# Tuning a nanobody against a GUN4-like domain protein

The target is a GUN4-like domain-containing protein, possibly just one domain of it. The modelled site spans helices, strands and loops, and mixes aromatic, aliphatic, polar and charged side chains.

Target sequence: MIEDIKYSAFDEQAVKDILRKCWSLESSSSWTEENPASGQCNVTALVVQDNFGGEILKTLVNETWHFYNFIRGKRYDLTVDQFKVPPNYDDFPANREEAFTGINRTQYAYLSSRFDREYSQR

Starting binder, a 117-residue nanobody: QLQLVESGGGLVQAGGSLRLSCTASGSVIYMGWFRQGPGKEREFVAYIYVGDGSTYYADSVKGRFTISRDNAKNTLYLQMNSLKSEDTAVYYCAAQPAFSDTNKLVWGKGTRVTVSS

Here is the predicted structure of the unmutated complex.
Amino acid sequence: MIEDIKYSAFDEQAVKDILRKCWSLESSSSWTEENPASGQCNVTALVVQDNFGGEILKTLVNETWHFYNFIRGKRYDLTVDQFKVPPNYDDFPANREEAFTGINRTQYAYLSSRFDREYSQR
Amino acid sequence: QLQLVESGGGLVQAGGSLRLSCTASGSVIYMGWFRQGPGKEREFVAYIYVGDGSTYYADSVKGRFTISRDNAKNTLYLQMNSLKSEDTAVYYCAAQPAFSDTNKLVWGKGTRVTVSS
């Protein structure tokens, strides 16, 4: 479990707005201006957990794991906009090790540092 | 590329037992079983994490099915007891490779289980 939680309060819309500014080709090779959340689910779930705590959950979308957050009793899929139709959420337990498997550490480091800077300046 | 080979499927009477096996050709974070019954979508059955051995089961199989793993043989097992006609399906082994740049699961070809009443 994550032991160091930066923020006790979670404002979904504020977090989504900041994430849209932060997502780039450096956090996902699938990023486009028209679909900035594309391919961002692993790095986003990890960074959001770092900052706000909670659990990471997963669901199967087209034979591919999709990761998202569960914070103080509520599900938050901050990258849902990458999909034309929202997933059916299985809410399977997940962990940081498996979320990291689908990405490289440079992508995570980029989003982590960019989010920290942008969110602290909001 | 990771390969998964299932075996152990067959025809069994209701109330009977069957043991499925799945051997992986490489390193995985977890392995699990899904199944697809006639006219149904593929559904989760059970999985096990390689590192700590943690297991998770679909409600429909809890108490009847047991997932386990032989780490030395890189082989996953599903012991299916008290089988019901509703358990009739093609059972698929699935795994997350340990070193991939994708969230895509690797799947075996499946093994057919038929439970006759």

Residues are numbered sequentially along each chain, not by an antibody scheme. Every structure and outcome here is computed rather than measured. Each mutant is compared with the parent sequence, the best design up to that point.

## 1. N103G

Would swapping the parent sequence for the N103G mutant improve our hit?

Prediction: No, a large setback. Binder Asn103 hydrogen-bonds to target Asn42 and the Trp65 backbone, and rests against Trp65 and Phe67. With glycine, no reliable complex emerges, perhaps because the side chain is gone and the loop is more flexible.

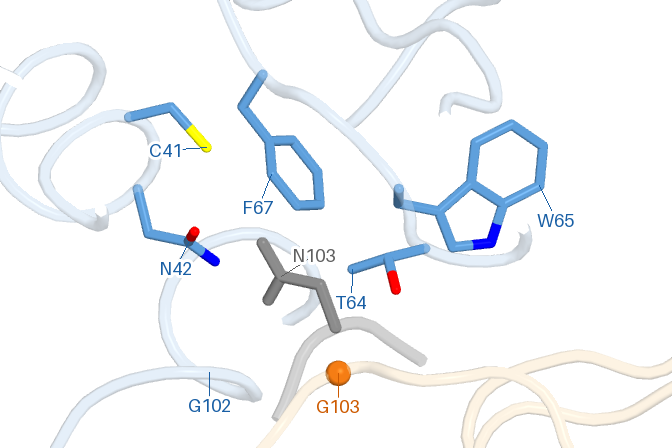
N103G, with the old side chain gray, the new residue orange, and target residues including Asn42, Trp65 and Phe67 blue. These views use one predicted model apiece and draw its polar contacts as dashes; the text goes by what most predictions agree on, which may be fewer bonds.

## 2. D101A and N103R

Is the D101A, N103R mutant expected to keep, gain or lose binding?

Prediction: Likely to lose a great deal. Binder Asp101 only grazes target residues 101–103, whereas binder Asn103 is closely engaged. The mutant cannot be placed with confidence. Arginine may be too bulky here, but neither substitution is tested alone.

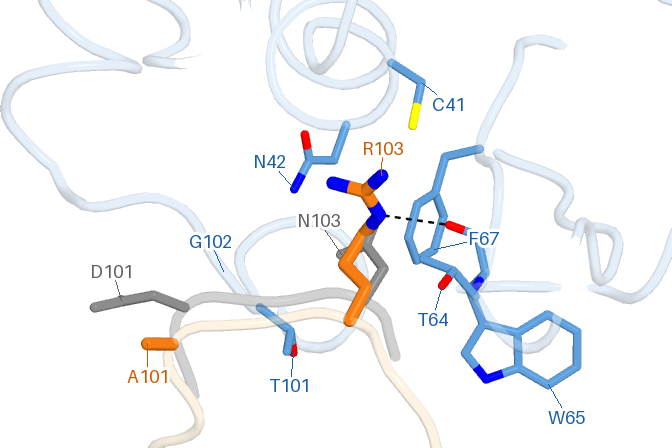
D101A and N103R with target Asn42, Trp65 and Thr101.

## 3. Y49D and P97T

What consequence do Y49D and P97T have for binding?

Prediction: Binding becomes weaker. Binder Tyr49 hydrogen-bonds to target Glu98 and the Pro93 backbone, while binder Pro97 just brushes target Thr101. The mutant has no dependable placement, and this pair alone cannot apportion the blame.

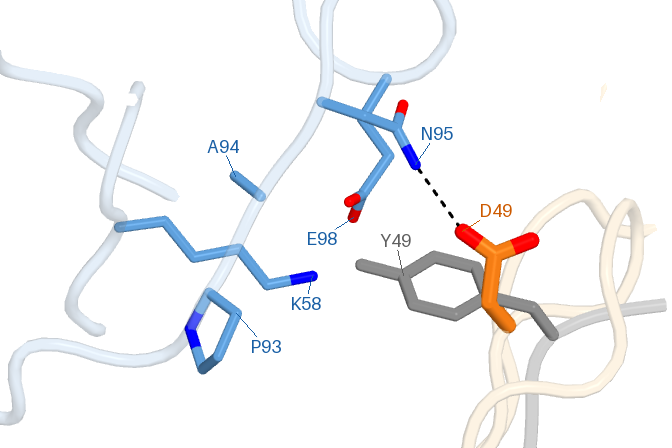
Y49D with target Pro93, Asn95 and Glu98.

## 4. Y49S

Is Y49S harmful or helpful?

Prediction: Harmful, apparently. Serine gives up tyrosine's hydrogen bonds and its packing against target Glu98, scarcely reaching target Asn95. Binder Tyr30 also loses its bond to target Trp65. Serine seems too small for this space.

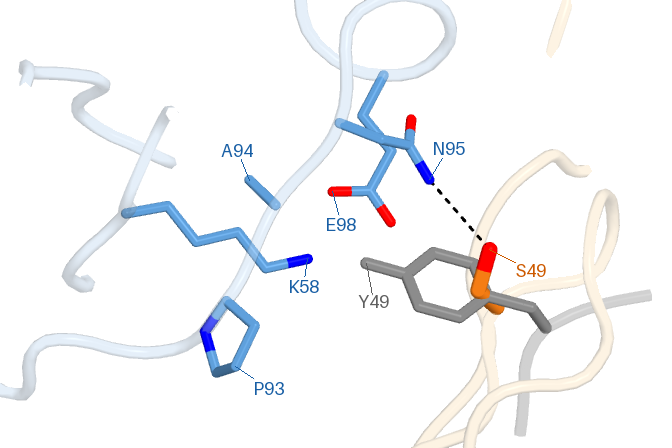
Y49S with target Pro93, Asn95 and Glu98.

## 5. I29N

Would replacing the parent sequence with the I29N mutant improve the design?

Prediction: No, a setback. Binder Ile29 lies against target Glu98 and Thr101, and asparagine keeps only the Thr101 contact. A nonpolar side chain probably fits the carbon portions of these residues better.

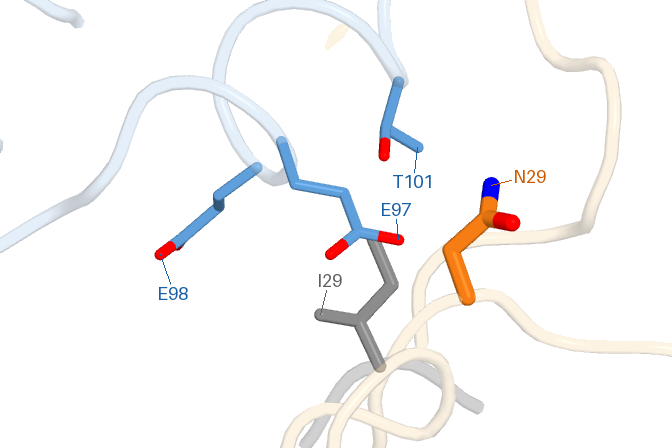
I29N with target Glu97, Glu98 and Thr101.

## 6. Y49F

Should we expect the Y49F mutant to keep, gain or lose binding?

Prediction: Likely to keep it. Phenylalanine lacks tyrosine's hydrogen bonds, but its ring sits against target Glu97 and Glu98. This suggests that the ring matters more than the hydroxyl. The parent sequence keeps Tyr49.

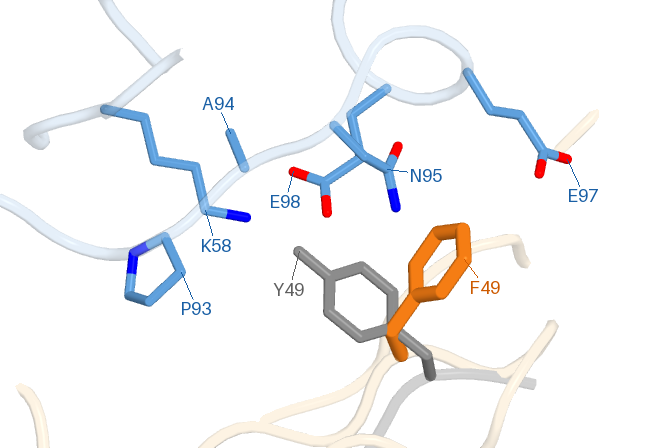
Y49F with target Pro93, Glu97 and Glu98.

## 7. Y49D

What does Y49D alone do to binding?

Prediction: Binding becomes weaker. The ring that met target Glu98 is gone and no convincing complex forms, possibly also because aspartate and Glu98 repel. Y49D is therefore enough to cause a loss without P97T.

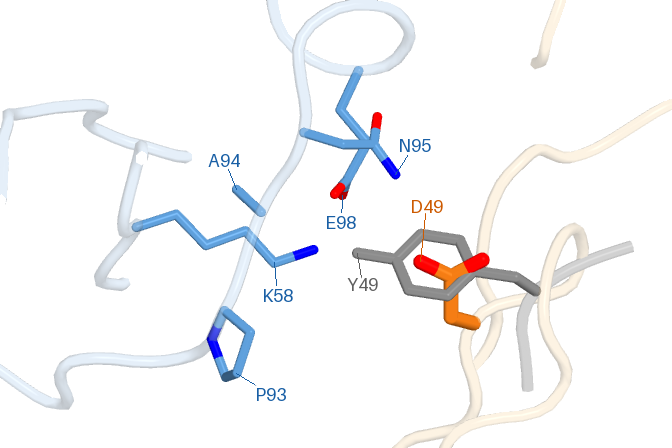
Y49D with target Lys58, Pro93 and Glu98.

## 8. Y30S and N103S

Are Y30S and N103S together harmful or helpful?

Prediction: Neither, apparently. Binder position 30 loses its hydrogen bond and packing with target Trp65, and just skims Glu98. Binder Ser103 still bonds to target Asn42 and the Trp65 backbone, trading the Phe67 contact for a bond to the Thr101 backbone. Binder Ile29 gains contact with target Glu97. Gains and losses may cancel, and the pair is not adopted.

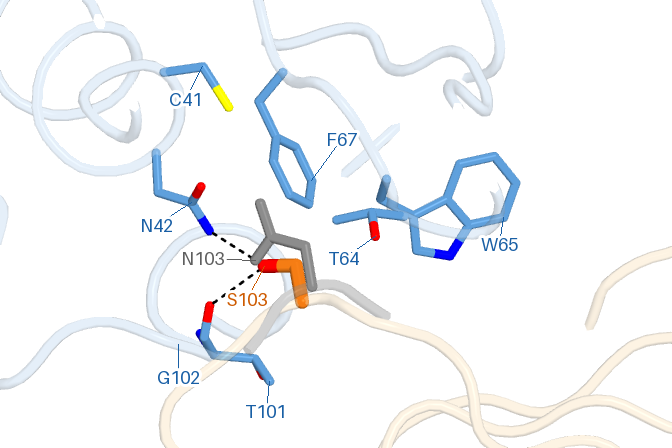
N103S with target Asn42, Trp65 and Thr101.

## 9. S100R

Would the S100R mutant improve on the parent sequence?

Prediction: No, it's a lateral change. Serine and arginine alike only skim target Thr101 and Gly102, so the added charge seems to find no partner. The binder keeps Ser100.

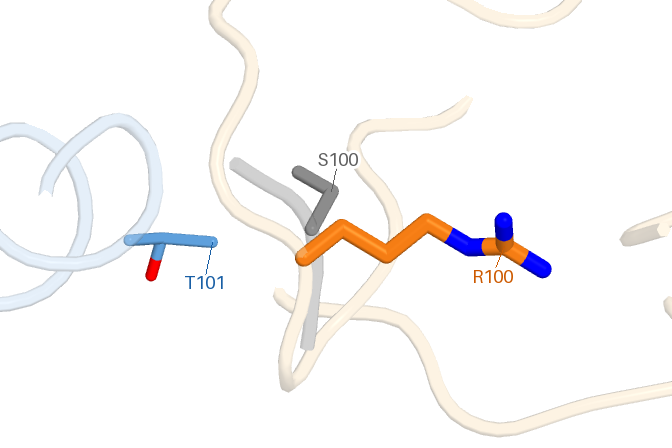
S100R with target Thr101.

## 10. K104R

Is the K104R mutant likely to keep, gain or lose binding?

Prediction: Likely to gain binding. Like lysine, arginine makes only glancing contact with target Asn62, Glu63 and Thr64. Elsewhere, binder Tyr49 gains a hydrogen bond to target Lys58, but the local contacts do not explain the improvement. K104R joins the parent sequence.

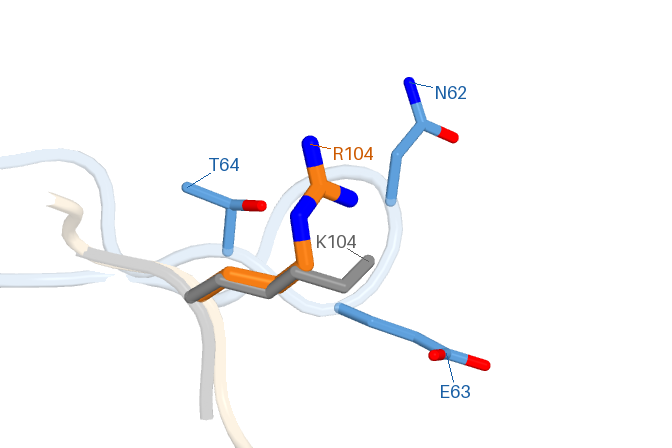
K104R with target Asn62, Glu63 and Thr64.

## 11. D101G and N103D

How do D101G and N103D affect binding?

Prediction: Binding becomes weaker. Binder Gly101 turns a light touch on target Thr101 into a backbone hydrogen bond. Binder Asp103 keeps most of asparagine's contacts, but its side chain bonds to the backbone of target Gly102 instead of Trp65. Losing the amide's hydrogen-bond donor could matter, as could a looser loop; the two are not separated.

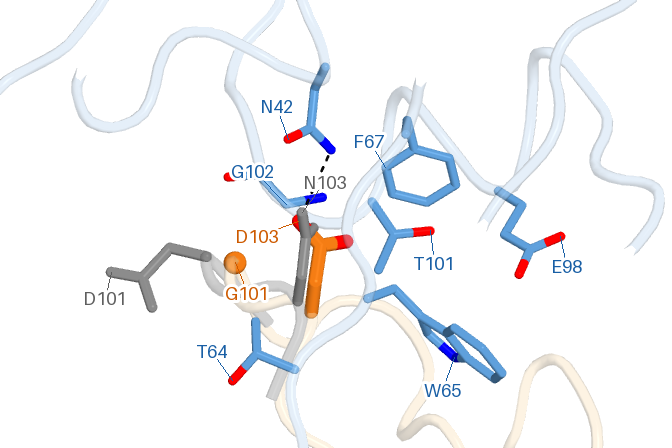
D101G and N103D with target Trp65, Thr101 and Gly102.

## 12. N103S

Is N103S on its own harmful or helpful?

Prediction: Very harmful, apparently. Binder Asn103's network around target Asn42 and Trp65 gives way to no trustworthy arrangement. Mutant 8 tolerates this serine alongside binder Ser30 and Lys104, so its effect appears to depend on the rest of the binder.

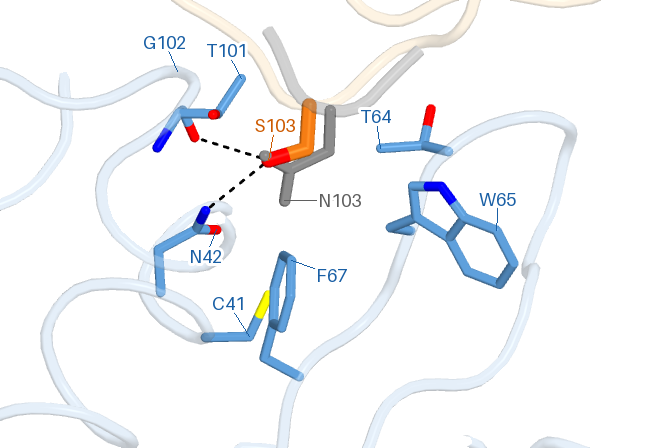
N103S with target Asn42, Trp65 and Phe67.

## 13. F99Y

Would switching to the F99Y mutant improve our hit?

Prediction: No, it's a sideways move. Neither ring makes lasting contact with the target. A salt bridge appears between binder Arg104 and target Glu63 without evident benefit, and the binder keeps Phe99.

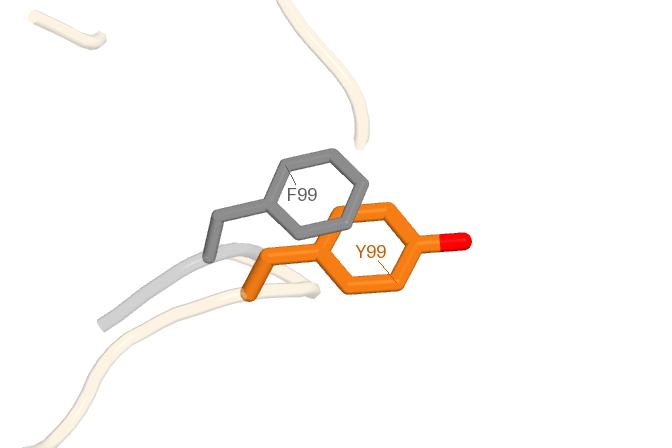
F99Y, with no target residue near enough to draw.

## 14. Y30S

Can the Y30S mutant be expected to keep, gain or lose binding?

Prediction: Likely to gain binding. Serine gives up tyrosine's contacts with target Trp65 and makes no stable ones of its own. Binder Tyr47 now meets Trp65, releasing the target Pro93 backbone, and binder Arg104 forms a salt bridge with target Glu63. Removing bulk may let the interface settle better. Y30S is carried forward with K104R.

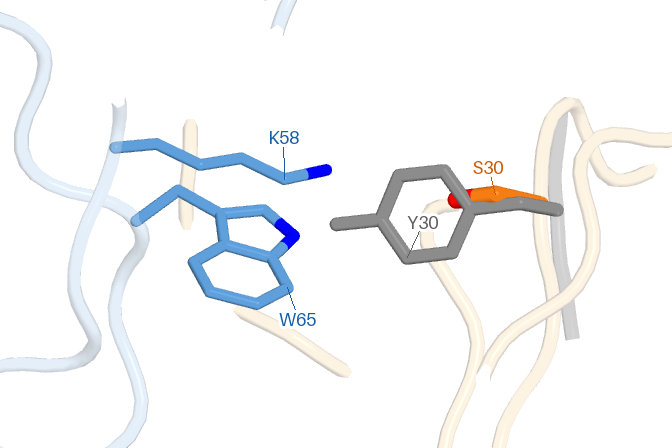
Y30S with target Lys58 and Trp65.

## 15. Y47W

What consequence does Y47W have for binding?

Prediction: Binding becomes weaker. Both rings lean on target Trp65, but the salt bridge from binder Arg104 to target Glu63 disappears. The larger indole may nudge the binder out of position.

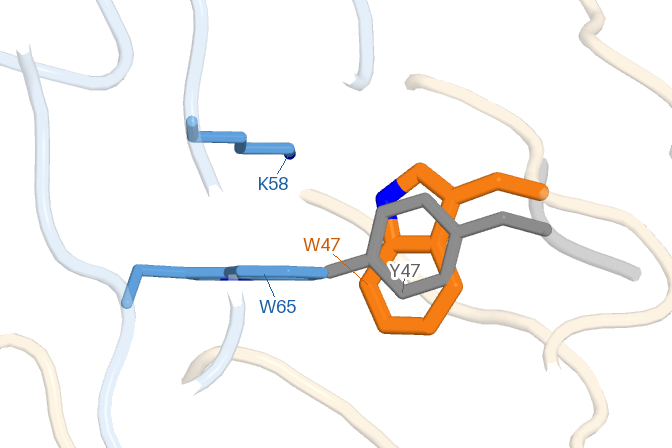
Y47W with target Lys58 and Trp65.

## 16. Y47M and L105G

Is combining Y47M with L105G harmful or helpful?

Prediction: Severely harmful, apparently. Binder Tyr47 and Leu105 both press against target Trp65, and the leucine also contacts target Leu60 and pairs with the Glu63 backbone. The mutant yields no credible complex. Lost hydrophobic packing is a plausible cause, though either substitution could be responsible.

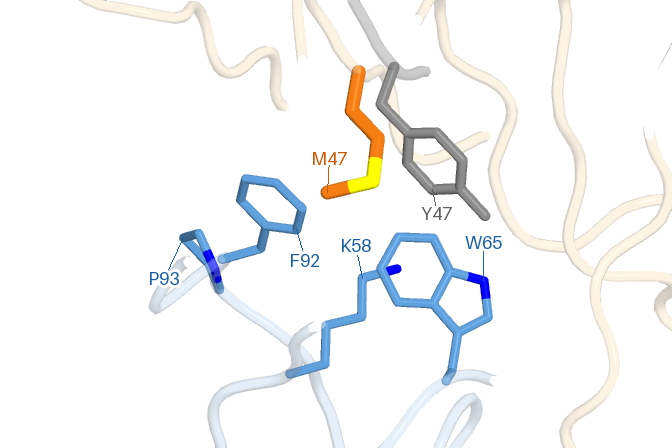
Y47M with target Trp65, Phe92 and Pro93.

## 17. Q96L and N103S

Would swapping the parent sequence for the Q96L, N103S mutant improve the design?

Prediction: Yes, an improvement. Binder Gln96 hardly reaches target Trp65 and Thr101, whereas leucine nestles against both and against Glu98. Binder Ser103 keeps the bond to target Asn42, backbone pairing with Trp65 and contact with Phe67, and adds bonds to Thr101. Binder Ser30 now bonds to target Glu98, although the binder loses Tyr47's packing and Arg104's salt bridge.

Leucine may supply packing on Trp65 that serine lacks, but Q96L is not tested alone. Both substitutions enter the parent sequence.

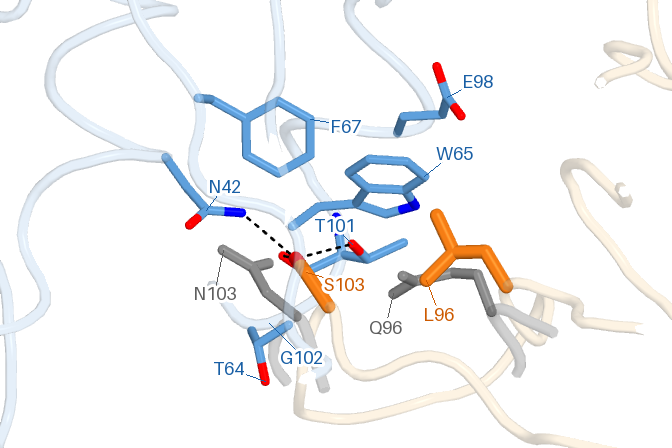
Q96L and N103S with target Asn42, Trp65, Glu98 and Thr101.

## 18. R104L

Is the R104L mutant expected to keep, gain or lose binding?

Prediction: Likely to lose binding. Leucine still lies against target Glu63 but cannot make arginine's hydrogen bond to the target Asn62 backbone. A positive hydrogen-bond donor probably suits this acidic loop better, and Arg104 stays.

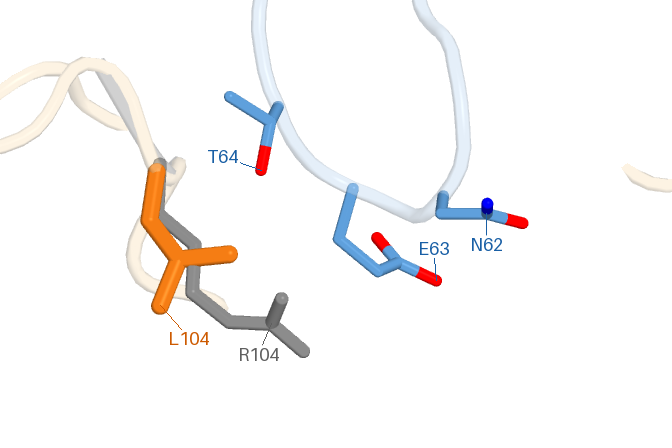
R104L with target Asn62, Glu63 and Thr64.

## Which design comes out best?

The best design carries Y30S, Q96L, N103S and K104R. It is predicted to be far better than the start, with a confidently modelled interface.

Final sequence: QLQLVESGGGLVQAGGSLRLSCTASGSVISMGWFRQGPGKEREFVAYIYVGDGSTYYADSVKGRFTISRDNAKNTLYLQMNSLKSEDTAVYYCAALPAFSDTSRLVWGKGTRVTVSS

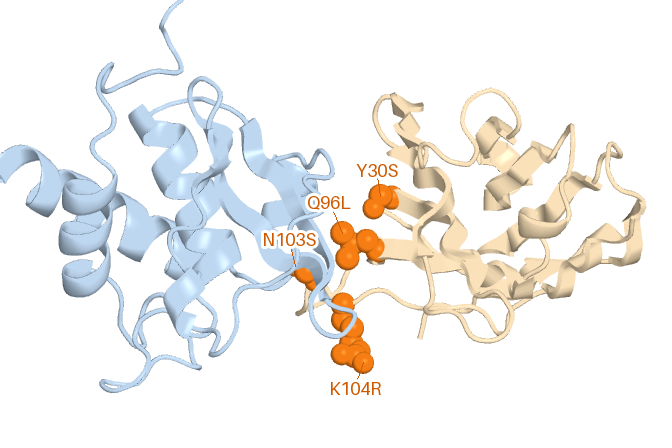
The final complex, with the target pale blue, the binder pale orange and the side chains that differ from the start as orange spheres.

## What does this target want from a binder?

The predictions favor nonpolar packing around target Trp65 and Leu60, supplied by binder Leu96, Leu105 and Phe34, with backbone hydrogen bonds from binder positions 103 and 105. Position 103 does best with a compact, neutral, polar side chain that reaches target Asn42. Asparagine serves, while serine fares well only in designs that also carry Ser30, and best when Leu96 is present too.

Near target Glu97 and Glu98, the predictions favor an aromatic ring at binder position 49, isoleucine over asparagine at 29, and serine over tyrosine at 30. Beside target Asn62 and Glu63, they favor arginine at binder position 104. Binder Arg42 and Trp107 also engage Glu63, and binder Phe44 and Tyr56 cover target Phe92 and Pro93, though no mutant tests these four.

The predictions argue against small or acidic residues at binder position 49, tryptophan at 47, glycine at 103 and leucine at 104. Charged residues at 103 and glycine at 105 also look risky, though they appear only in double mutants. The substitutions tried at 99 and 100, where the binder hardly meets the target, bring no predicted gain.